Student: The target is the molybdopterin synthase sulfur carrier subunit from Gammaproteobacteria, with this sequence: MTVAAVQVNVLFFASIREAVGVDRIQVAIKGEHNDIAAVIDKLCQQNPCWAVVIKSRKVLAALNQEMAHFDSTVSDGDEIALFPPVTGG
The binder is an antibody Fv, with residues numbered sequentially along VH and along VL. It starts as: VH: EVQLLESGGGLVQPGGSLRLSCAASGFISSGADMSWVRQAPGKGLEWVSAIDGGDGTTYYADSVKGRFTISRDNSKNTLYLQMNSLRAEDTAVYYCAKVIWSGAILYFWGQGTLVTVSS VL: DIVMTQSPDSLAVSLGERATINCKSSQSLTDDDDEPDDLAWYQQKPGQPPKLLIYWTTYRSSGVPDRFSGSGSGTDFTLTISSLQAEDVAVYYCQQDLQVPVTFGQGTKVEIK

The two are predicted to dock like this:
């Protein structure tokens, strides 16, 4: 049995999208334990300019349109949305 | 899953040196912001040092500046704290922690390693 | 340095009742009016490392039950446990991450009455 590669779609919203300059990217990871933190670490490793921009902001994640935590496990084909915290006004 | 395991603690005399290690797994430690936090017996938490995952900039509490050095070996996925000129007030459990993104939100913690500085 | 002061130092609460812990910072933790304030809460049970409960004032960390909530802004912050459970016996710390050096409150011990 081959080691399964996990491919996820990362979507950028609001000020995150403006800062990175694209609205999405596909990320492939191979590992024993794949969570949102690992996907984002890989993303930042591959895109150092984005890493600087993303690290300067407060960022929340959703997994398949539901709020998630950075230690939430991801599966092949999953969709991760990255967006800034909403301030009440 | 993210796991952090500290080692290298022990009993040391004042003025001595000790190197703590934090073995990391479940994430790529190059690029991660990491910190050391200590807790003296029966006391509260004290931030000690941090290293920026991006540019490697290091930060230190005033109480340890010039005596402690934080560093990282990416080939071993390991964070270090070199502690020199140790004092009795450095006696504490030392925790390694991974920061979520930037800032000092200490999301993942190791189990800690005890350093005792006593004559 | 930003000094974080918690009150009370210790608190005894009956099972199922509300526990309230206050944290005050010596200066405002607001960096940007469009972002949450840089305040976190940690729980530390005897013999264990600290565990992140709340970050950015109100956001619960993974696995943290709904009975834990954070509120406040600027210099005044509150951790609330709406219905205390036996497993909530711990010491609780607030922490600012607005600037270096990172600082923690002195801790609040919560016990069952």
């Amino acid at each position: 049995m081959t080691v399964a590669a996990v491919q996820v779609n990362v979507l950028f919203f609001a000020s995150i999208r403006e800062a990175v300059g694209v609205d999405r990217i596909q990320v492939a990871i191979k590992g024993e334990h794949n969570d949102i933190a690992a996907v984002i670490d890989k993303l930042c490793q591959q895109n150092p300019c984005w890493a600087v921009v993303i690290k300067s902001r407060k960022v929340l994640a959703a997994l398949n349109q539901e709020m998630a935590h950075f230690d939430s496990t991801v599966s092949d084909g999953d969709e991760i949305a990255l967006f800034p915290p909403v301030t009440g006004g | 899953e993210v796991q952090l395991l500290e080692s290298g603690g022990g009993l040391v005399q004042p003025g001595g040196s000790l190197r703590l290690s934090c073995a990391a797994s479940g994430f790529i430690s190059s690029g991660a912001d990491m910190s050391w936090v200590r807790q003296a017996p029966g006391k509260g938490l004290e931030w000690v040092s941090a290293i920026d995952g991006g540019d490697g900039t290091t930060y230190y509490a005033d109480s340890v500046k010039g005596r402690f050095t934080i560093s990282r070996d990416n080939s071993k996925n390991t964070l270090y704290l070199q502690m020199n000129s140790l004092r009795a007030e450095d006696t504490a459990v030392y925790y390694c922690a991974k920061v979520i993104w930037s800032g000092a939100i200490l999301y993942f913690w190791g189990q800690g390693t005890l350093v005792t500085v006593s004559s | 340095d930003i000094v974080m002061t918690q009150s009370p130092d210790s608190l005894a609460v009956s099972l199922g009742e509300r526990a309230t812990i206050n944290c005050k910072s010596s200066q405002s933790l607001t960096d940007d009016d469009d972002e949450p304030d840089d305040l976190a809460w940690y729980q530390q049970k005897p013999g264990q490392p600290p565990k992140l409960l709340i970050y950015w004032t109100t956001y619960r960390s993974s696995g943290v039950p709904d009975r834990f909530s954070g509120s406040g802004s600027g210099t005044d912050f509150t951790l609330t446990i709406s219905s205390l459970q036996a497993e909530d016996v711990a010491v609780y710390y607030c922490q600012q991450d607005l600037q270096v050096p990172v600082t923690f409150g002195q801790g609040t011990k919560v016990e069952i009455k």
All structures and binding outcomes here are computed estimates of interface quality, and no experiment stands behind them.

Student: If you tried VH Trp101Phe/VH Tyr107Arg/VL Pro36Leu in the binder, what outcome for binding would you anticipate?

Tutor: Essentially no change is predicted, so the parent sequence stays. In CDR-H3, Trp101 packs against the target's Ile40, Cys44, Ile54 and Phe70; Phe101 keeps all but Cys44 and adds Val59. Arg107 gains a salt bridge to the target's Asp71, which Tyr107 only grazes. In CDR-L1, Leu36 still packs on Lys58 and Pro85 but loses a backbone hydrogen bond to Lys58. Nearby, VL Asp31 and Asp34 take over the salt bridge to Lys58 from VL Glu35. Gains and losses probably offset each other.

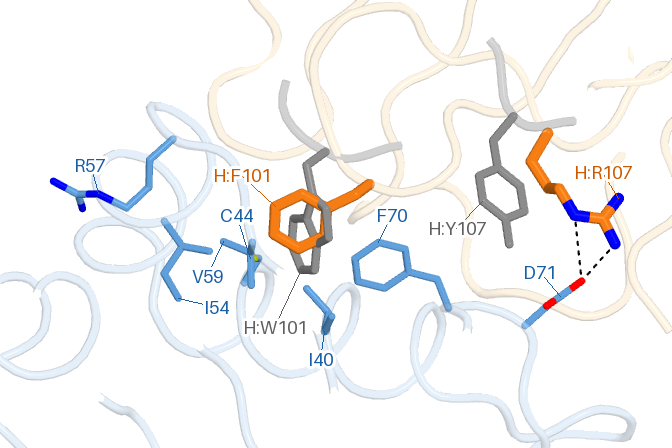
VH Trp101Phe and VH Tyr107Arg, old side chains gray, new ones orange, with the target's Ile40, Cys44, Ile54, Arg57, Val59, Phe70 and Asp71 in blue. Dashes in these pictures mark polar contacts in a single prediction; the description keeps to bonds found in a majority of the models.

Student: Sort VH Tyr107Arg/VL Trp56Ile/VL Tyr59Trp into one of three bins: stronger binder, weaker binder, or no change.

Tutor: Weaker binder, by a large predicted margin; the parent sequence stays. In CDR-L2 of the parent, Trp56 packs on the target's Lys58, Val59, Leu60 and Pro85, and Tyr59 on Leu60 and Pro85. The mutant has no reliable modelled placement, so its own contacts can't be read. Isoleucine offers less surface than tryptophan, which may contribute. Arg107 was tolerated in the previous mutant, but the three swaps can't be separated here.

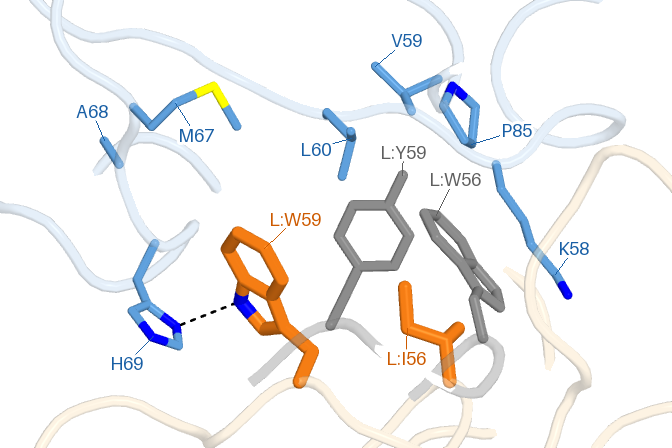
VL Tyr59Trp and VL Trp56Ile, with the target's Lys58, Val59, Leu60, Met67, Ala68, His69 and Pro85.

Student: Predict the outcome of VH Trp101Met on complex formation with the target.

Tutor: It is predicted to leave complex formation unaffected, and the parent sequence stays. Met101 still packs on the target's Ile40 and Phe70, and it trades Cys44 and Ile54 for Val59. This pocket seems to accept different greasy side chains, not only a large aromatic one.

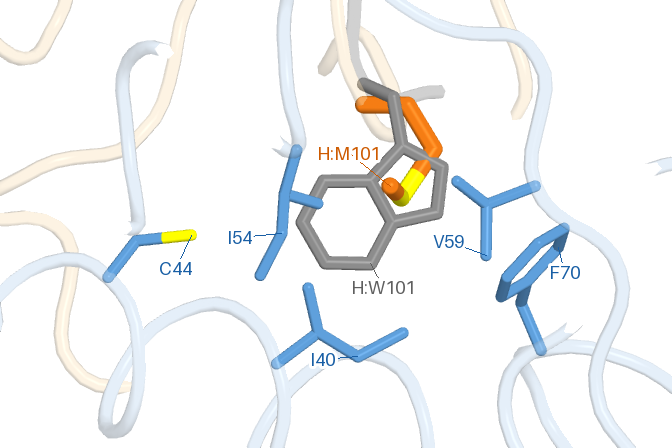
VH Trp101Met, with the target's Ile40, Cys44, Ile54, Val59 and Phe70.

Student: If you tried VH Ile100Lys/VL Tyr55Ser in the binder, what outcome for binding would you anticipate?

Tutor: A decline is predicted, so neither swap is kept. Ile100, in CDR-H3, packs on the target's Phe70, while Tyr55, a VL framework residue, only brushes Leu60. The model finds no dependable position for the mutant. A charged lysine is likely a poor match for an aromatic ring, though the serine could share the blame.

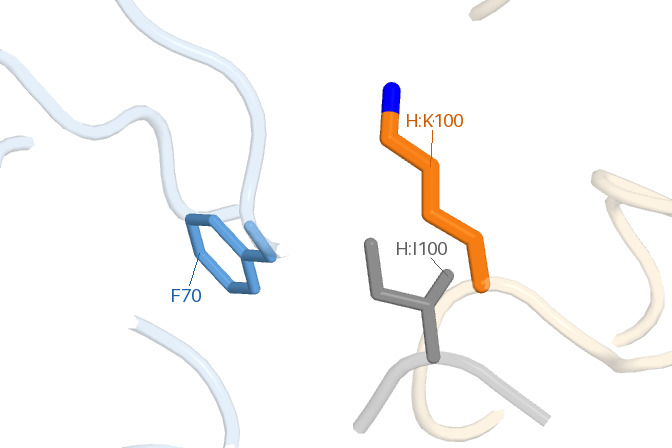
VH Ile100Lys, with the target's Phe70.

Student: Sort VH Ser102Asp/VL Asp38Glu into one of the three bins.

Tutor: Weaker binder, according to the predictions; the parent sequence stays. Ser102, in CDR-H3, packs on the target's Lys55 and hydrogen-bonds to its backbone. Asp38, in CDR-L1, forms a salt bridge with Lys58. An extra acid near a lysine sounds attractive, and glutamate keeps the charge of aspartate, so simple charge counting doesn't explain this result. With no trustworthy pose for the mutant, the cause stays open.

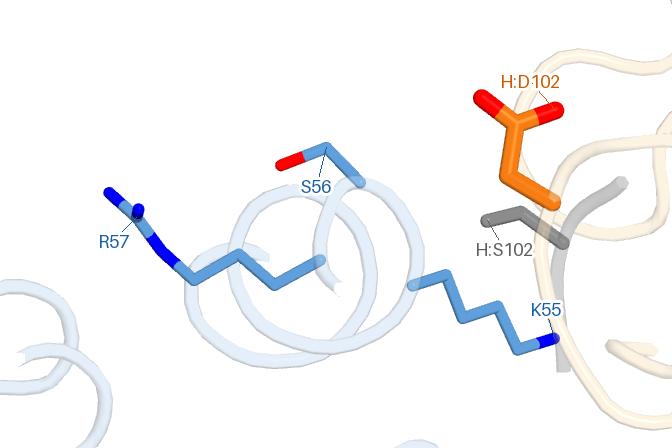
VH Ser102Asp, with the target's Lys55, Ser56 and Arg57.

Student: Predict the outcome of VH Lys98His/VH Phe108Arg/VL Trp56Glu on complex formation.

Tutor: Complex formation is predicted to be disfavoured, and the parent sequence stays. In CDR-H3, Lys98 sits at the edge of the target's Asp41 and Phe108 packs on Asp71. In CDR-L2, Trp56 covers Lys58, Val59, Leu60 and Pro85. Glutamate could face Lys58, but it gives up the broad greasy surface, which may matter more. The mutant's placement is too uncertain to assign the loss to any one swap.

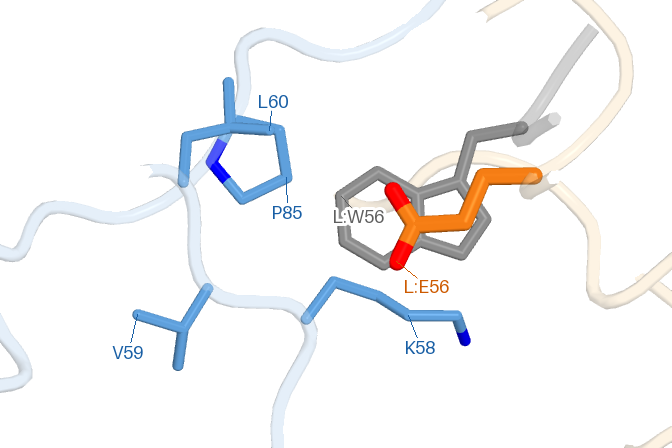
VL Trp56Glu, with the target's Lys58, Val59, Leu60 and Pro85.

Student: If you tried VH Gly54Ser in the binder, what outcome for binding would you anticipate?

Tutor: An improvement is predicted, and this mutant becomes the parent sequence. Gly54, in CDR-H2, has only marginal contact with the target's Lys55. Ser54 hydrogen-bonds to Lys55 and packs on Cys44. Elsewhere, VH Gly26 gains a backbone hydrogen bond with His33, and VH Trp101 reaches Ile36 and Ala37. A small polar side chain, where there was none, probably helps.

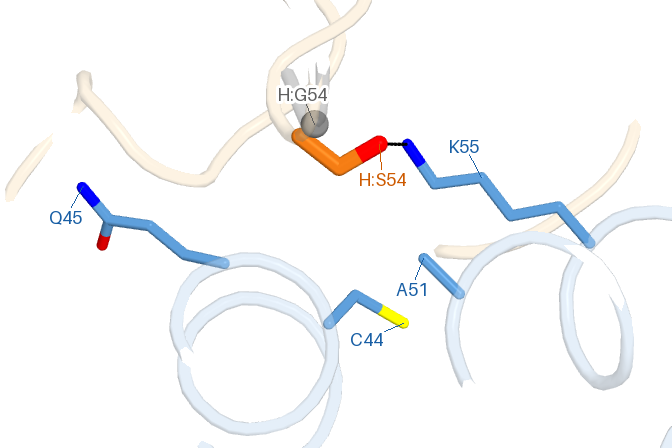
VH Gly54Ser, the old binder laid onto the new pose, with the target's Cys44, Gln45, Ala51 and Lys55.

Student: Sort VH Gly31Ala/VH Ala32Tyr/VH Ser54Arg into one of the three bins.

Tutor: Weaker binder, with a large predicted drop, so Ser54 remains. Gly31 and Ala32, in CDR-H1, lie lightly against the target's Asp41, and Gly31 also touches Gln45. Ser54 has its contacts with Cys44 and Lys55. Arginine there would bring a positive charge towards a lysine, a likely problem, but the two bulkier CDR-H1 residues may hurt as well. The modelled pose is too unsure to decide.

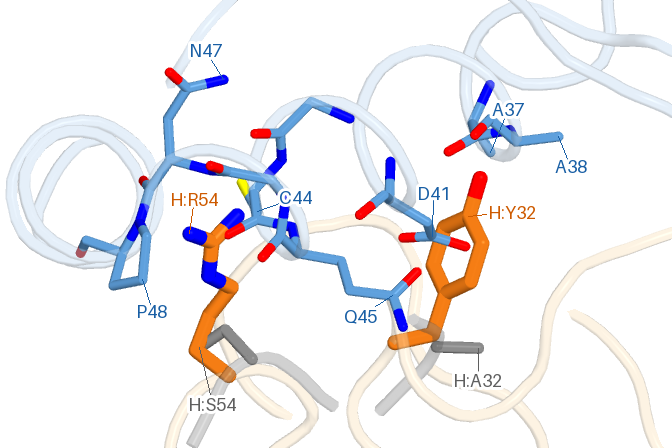
VH Ser54Arg and VH Ala32Tyr, the mutant laid onto the earlier design's pose, with the target's Ala37, Ala38, Asp41, Leu43, Cys44, Gln45, Gln46, Asn47 and Pro48.

Student: Predict the outcome of VH Ser29Asn/VH Ile100Leu on complex formation.

Tutor: Complex formation is predicted to be strongly favoured, and both swaps enter the parent sequence. In CDR-H1, Ser29 has no lasting contact, whereas the Asn29 side chain hydrogen-bonds to the backbone of the target's Ala38. Leu100 packs on Phe70 just as Ile100 did. VH Phe27 also gains packing on Asp35, while the Gly26 hydrogen bond to His33 and Trp101's contact with Ile36 disappear. The new hydrogen bond is a plausible contributor, but the pair was tested together.

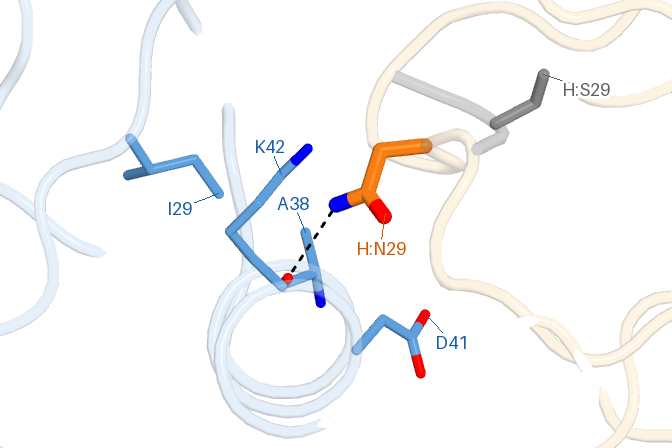
VH Ser29Asn, with the target's Ile29, Ala38, Asp41 and Lys42.

Student: If you tried VH Phe27Pro/VH Tyr107Trp/VL Tyr59Asn in the binder, what outcome for binding would you anticipate?

Tutor: A steep decline is predicted, and the parent sequence stays. Phe27 packs on the target's Asn34 and Asp35; Pro27 packs on His33 instead. Trp107 keeps Tyr107's packing on Phe70 and adds Ala37, a contact that VH Trp101 loses. Tyr59 packs on Leu60 and Pro85, but Asn59 just skims Leu60. Losing aromatic surface at 27 and 59 may be costly, though no single swap can be blamed.

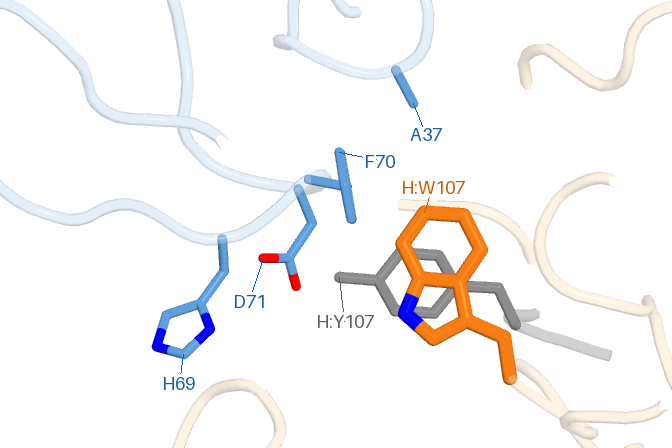
VH Tyr107Trp, with the target's Ala37, His69, Phe70 and Asp71.

Student: Sort VL Asp31Glu into one of the three bins.

Tutor: No change is predicted, so Asp31 stays. In CDR-L1, Asp31 makes no stable contact, while Glu31 forms a salt bridge with the target's Lys58. Meanwhile VL Trp56 loses its packing on Leu60. Lys58 has other acidic VL residues around it, so one more may add little.

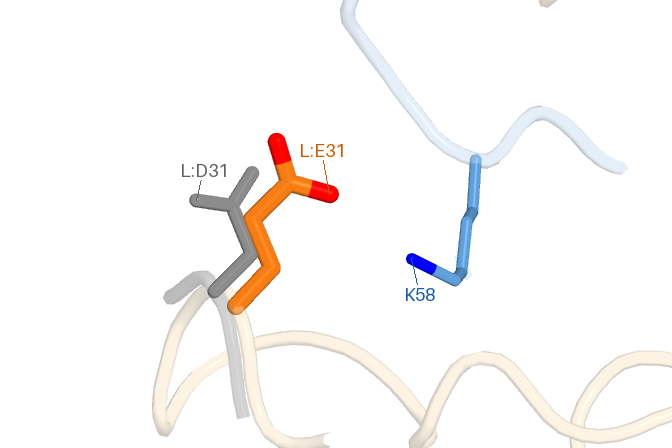
VL Asp31Glu, with the target's Lys58.

Student: Predict the outcome of VH Ser30Asp/VH Met34Leu/VH Trp101Phe on complex formation.

Tutor: Complex formation is predicted to be favoured, and all three swaps join the parent sequence. In CDR-H1, Ser30 hydrogen-bonds to the target's Gln45. Asp30 keeps a hydrogen bond there, adds one from its backbone, and forms a salt bridge with Lys42. Position 34 has no steady target contact before or after. Phe101 keeps Ile40, Val59 and Phe70, trading Ala37 for Ile54, and VL Trp56 slips off Leu60. The new charge pairing probably helps, but the swaps weren't separated.

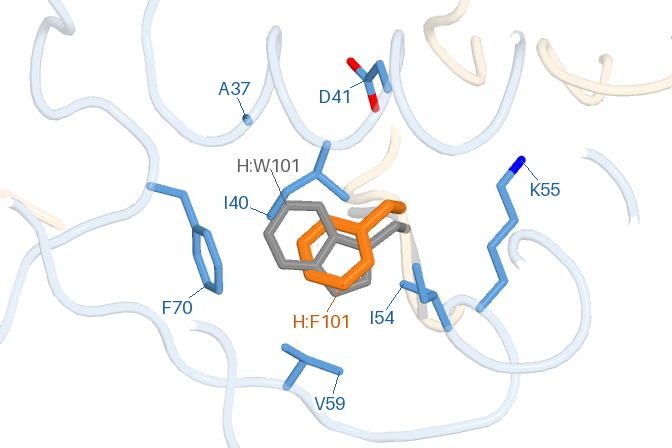
VH Trp101Phe, with the target's Ala37, Ile40, Asp41, Ile54, Lys55, Val59 and Phe70.

Student: If you tried VH Phe27Leu/VL Arg60Ala/VL Ser62Lys in the binder, what outcome for binding would you anticipate?

Tutor: A decline is predicted, and the parent sequence stays. Leu27 packs on the target's His33, Asn34 and Asp35, as Phe27 does. Ala60, like Arg60, merely skirts His69. In CDR-L2, Ser62 packs on His69 and hydrogen-bonds to Asp71; Lys62 packs on both but loses the hydrogen bond. VH Ser102 also loses one to the backbone of Arg57. Those lost bonds may explain the drop, though which swap causes it is unclear.

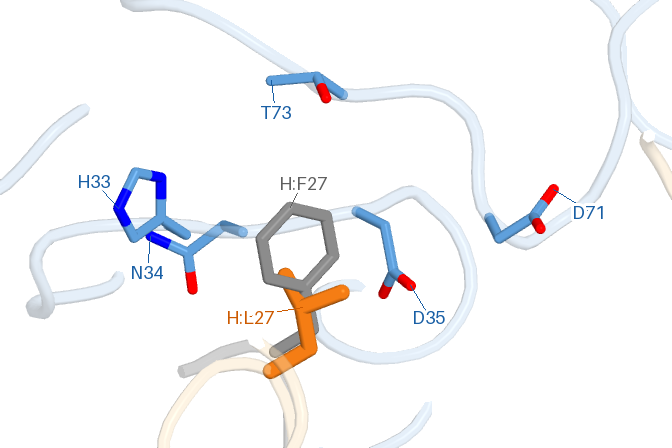
VH Phe27Leu, with the target's His33, Asn34, Asp35, Asp71 and Thr73.

Student: Sort VL Thr58Phe into one of the three bins.

Tutor: No change is predicted, and Thr58 stays. Although it belongs to CDR-L2, position 58 has no steady target contact with either residue. A larger aromatic side chain probably adds little if it doesn't reach the target.

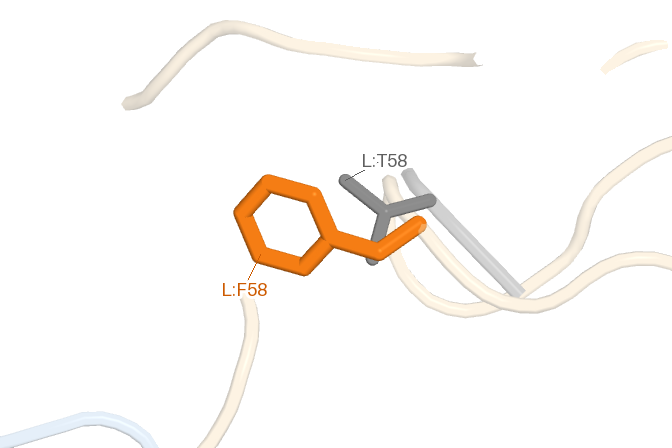
VL Thr58Phe, with no target residue close enough to be drawn.

Student: Predict the outcome of VH Val99Ile on complex formation.

Tutor: It is predicted to leave complex formation unaffected, so Val99 stays. This CDR-H3 residue makes no stable contact with the target, and neither does isoleucine. The swap is also mild, one greasy side chain for a slightly larger one.

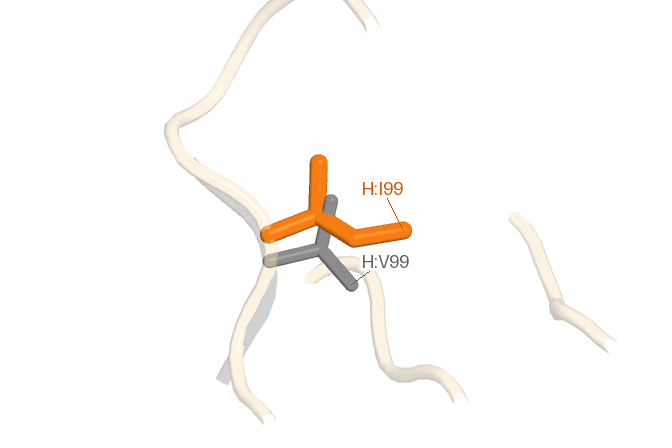
VH Val99Ile, with no target residue close enough to be drawn.

Student: If you tried VH Lys98Leu in the binder, what outcome for binding would you anticipate?

Tutor: A large decline is predicted, and Lys98 stays. In the current parent sequence, Lys98 forms a salt bridge with the target's Asp41. Leucine has no charge to offer that acid, which likely accounts for much of the loss. This swap was made alone, so the drop belongs to it, even though the mutant's pose is unreliable.

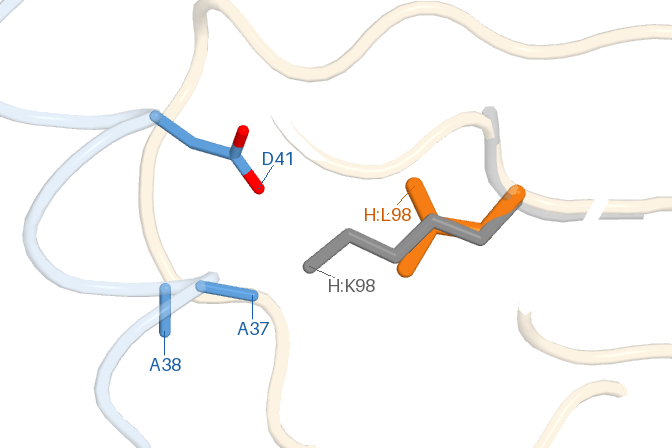
VH Lys98Leu, the mutant laid onto the earlier design's pose, with the target's Ala37, Ala38 and Asp41.

Student: Sort VL Arg60Pro into one of the three bins.

Tutor: No change is predicted, and Arg60 stays. Both residues make only slight contact with the target's His69, so this edge of CDR-L2 seems to carry little of the interface.

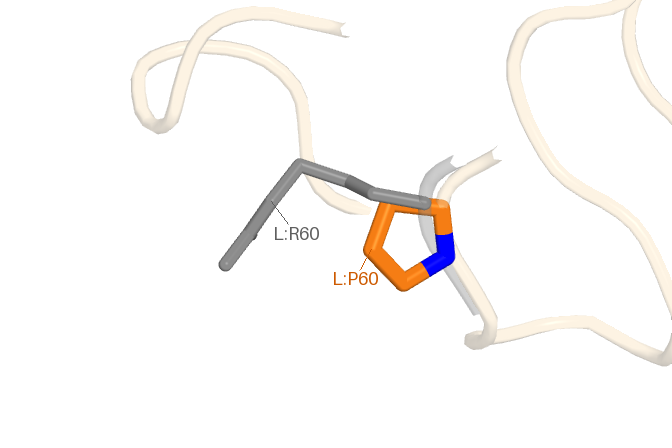
VL Arg60Pro, with no target residue close enough to be drawn.

Student: Predict the outcome of VL Asp33Leu on complex formation.

Tutor: It is predicted to leave complex formation unaffected, and the parent sequence stays. Asp33, in CDR-L1, lies at the fringe of the target's Thr87, and so does Leu33. With so little contact, even losing a charge appears to matter little.

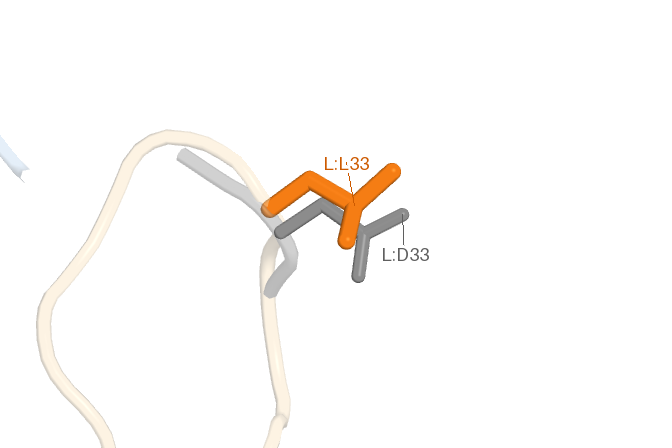
VL Asp33Leu, with no target residue close enough to be drawn.

Student: Which sequence comes out best overall?

Tutor: The one carrying VH Gly54Ser, Ser29Asn, Ile100Leu, Ser30Asp, Met34Leu and Trp101Phe, predicted to be far better than the start: VH: EVQLLESGGGLVQPGGSLRLSCAASGFINDGADLSWVRQAPGKGLEWVSAIDGSDGTTYYADSVKGRFTISRDNSKNTLYLQMNSLRAEDTAVYYCAKVLFSGAILYFWGQGTLVTVSS VL: DIVMTQSPDSLAVSLGERATINCKSSQSLTDDDDEPDDLAWYQQKPGQPPKLLIYWTTYRSSGVPDRFSGSGSGTDFTLTISSLQAEDVAVYYCQQDLQVPVTFGQGTKVEIK

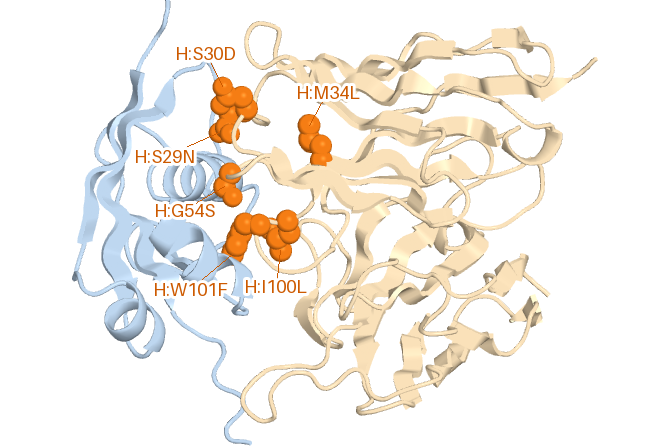
The whole final complex, target pale blue and binder pale orange, with the side chains that differ from the start as orange spheres.

Student: So what does this target want from a binder?

Tutor: The predictions favour a greasy centre ringed by matched polar and charged contacts. At the centre, VH 101 works as tryptophan, phenylalanine or methionine against Ile40 and Phe70, and VH 100 suits isoleucine or leucine against Phe70. On the VL side, keep Trp56 and Tyr59: every mutant that changes them is predicted to be worse, though always alongside other swaps.

Around that centre, keep VH Lys98 for Asp41, the clearest single requirement. Use a small polar residue at VH 54, where serine alone helps; arginine appears only in a failing combination. Asn29 and Asp30 in VH look useful for Ala38, Lys42 and Gln45, but their benefits were never isolated. The target's lysines also favour keeping the acids that meet them: VH Asp33 and Asp52 at Lys55, and VL Glu35 and Asp38 at Lys58.

Avoid lysine at VH 100, and be wary of replacing VL Ser62, whose one swap came in a weaker combination. VH 107 is less clear: arginine is neutral in one mutant, while other changes there come with large losses, so tyrosine is the cautious choice. Expect little from VH 99 or VL 33, 58 and 60, where the single swaps tried change nothing noticeable.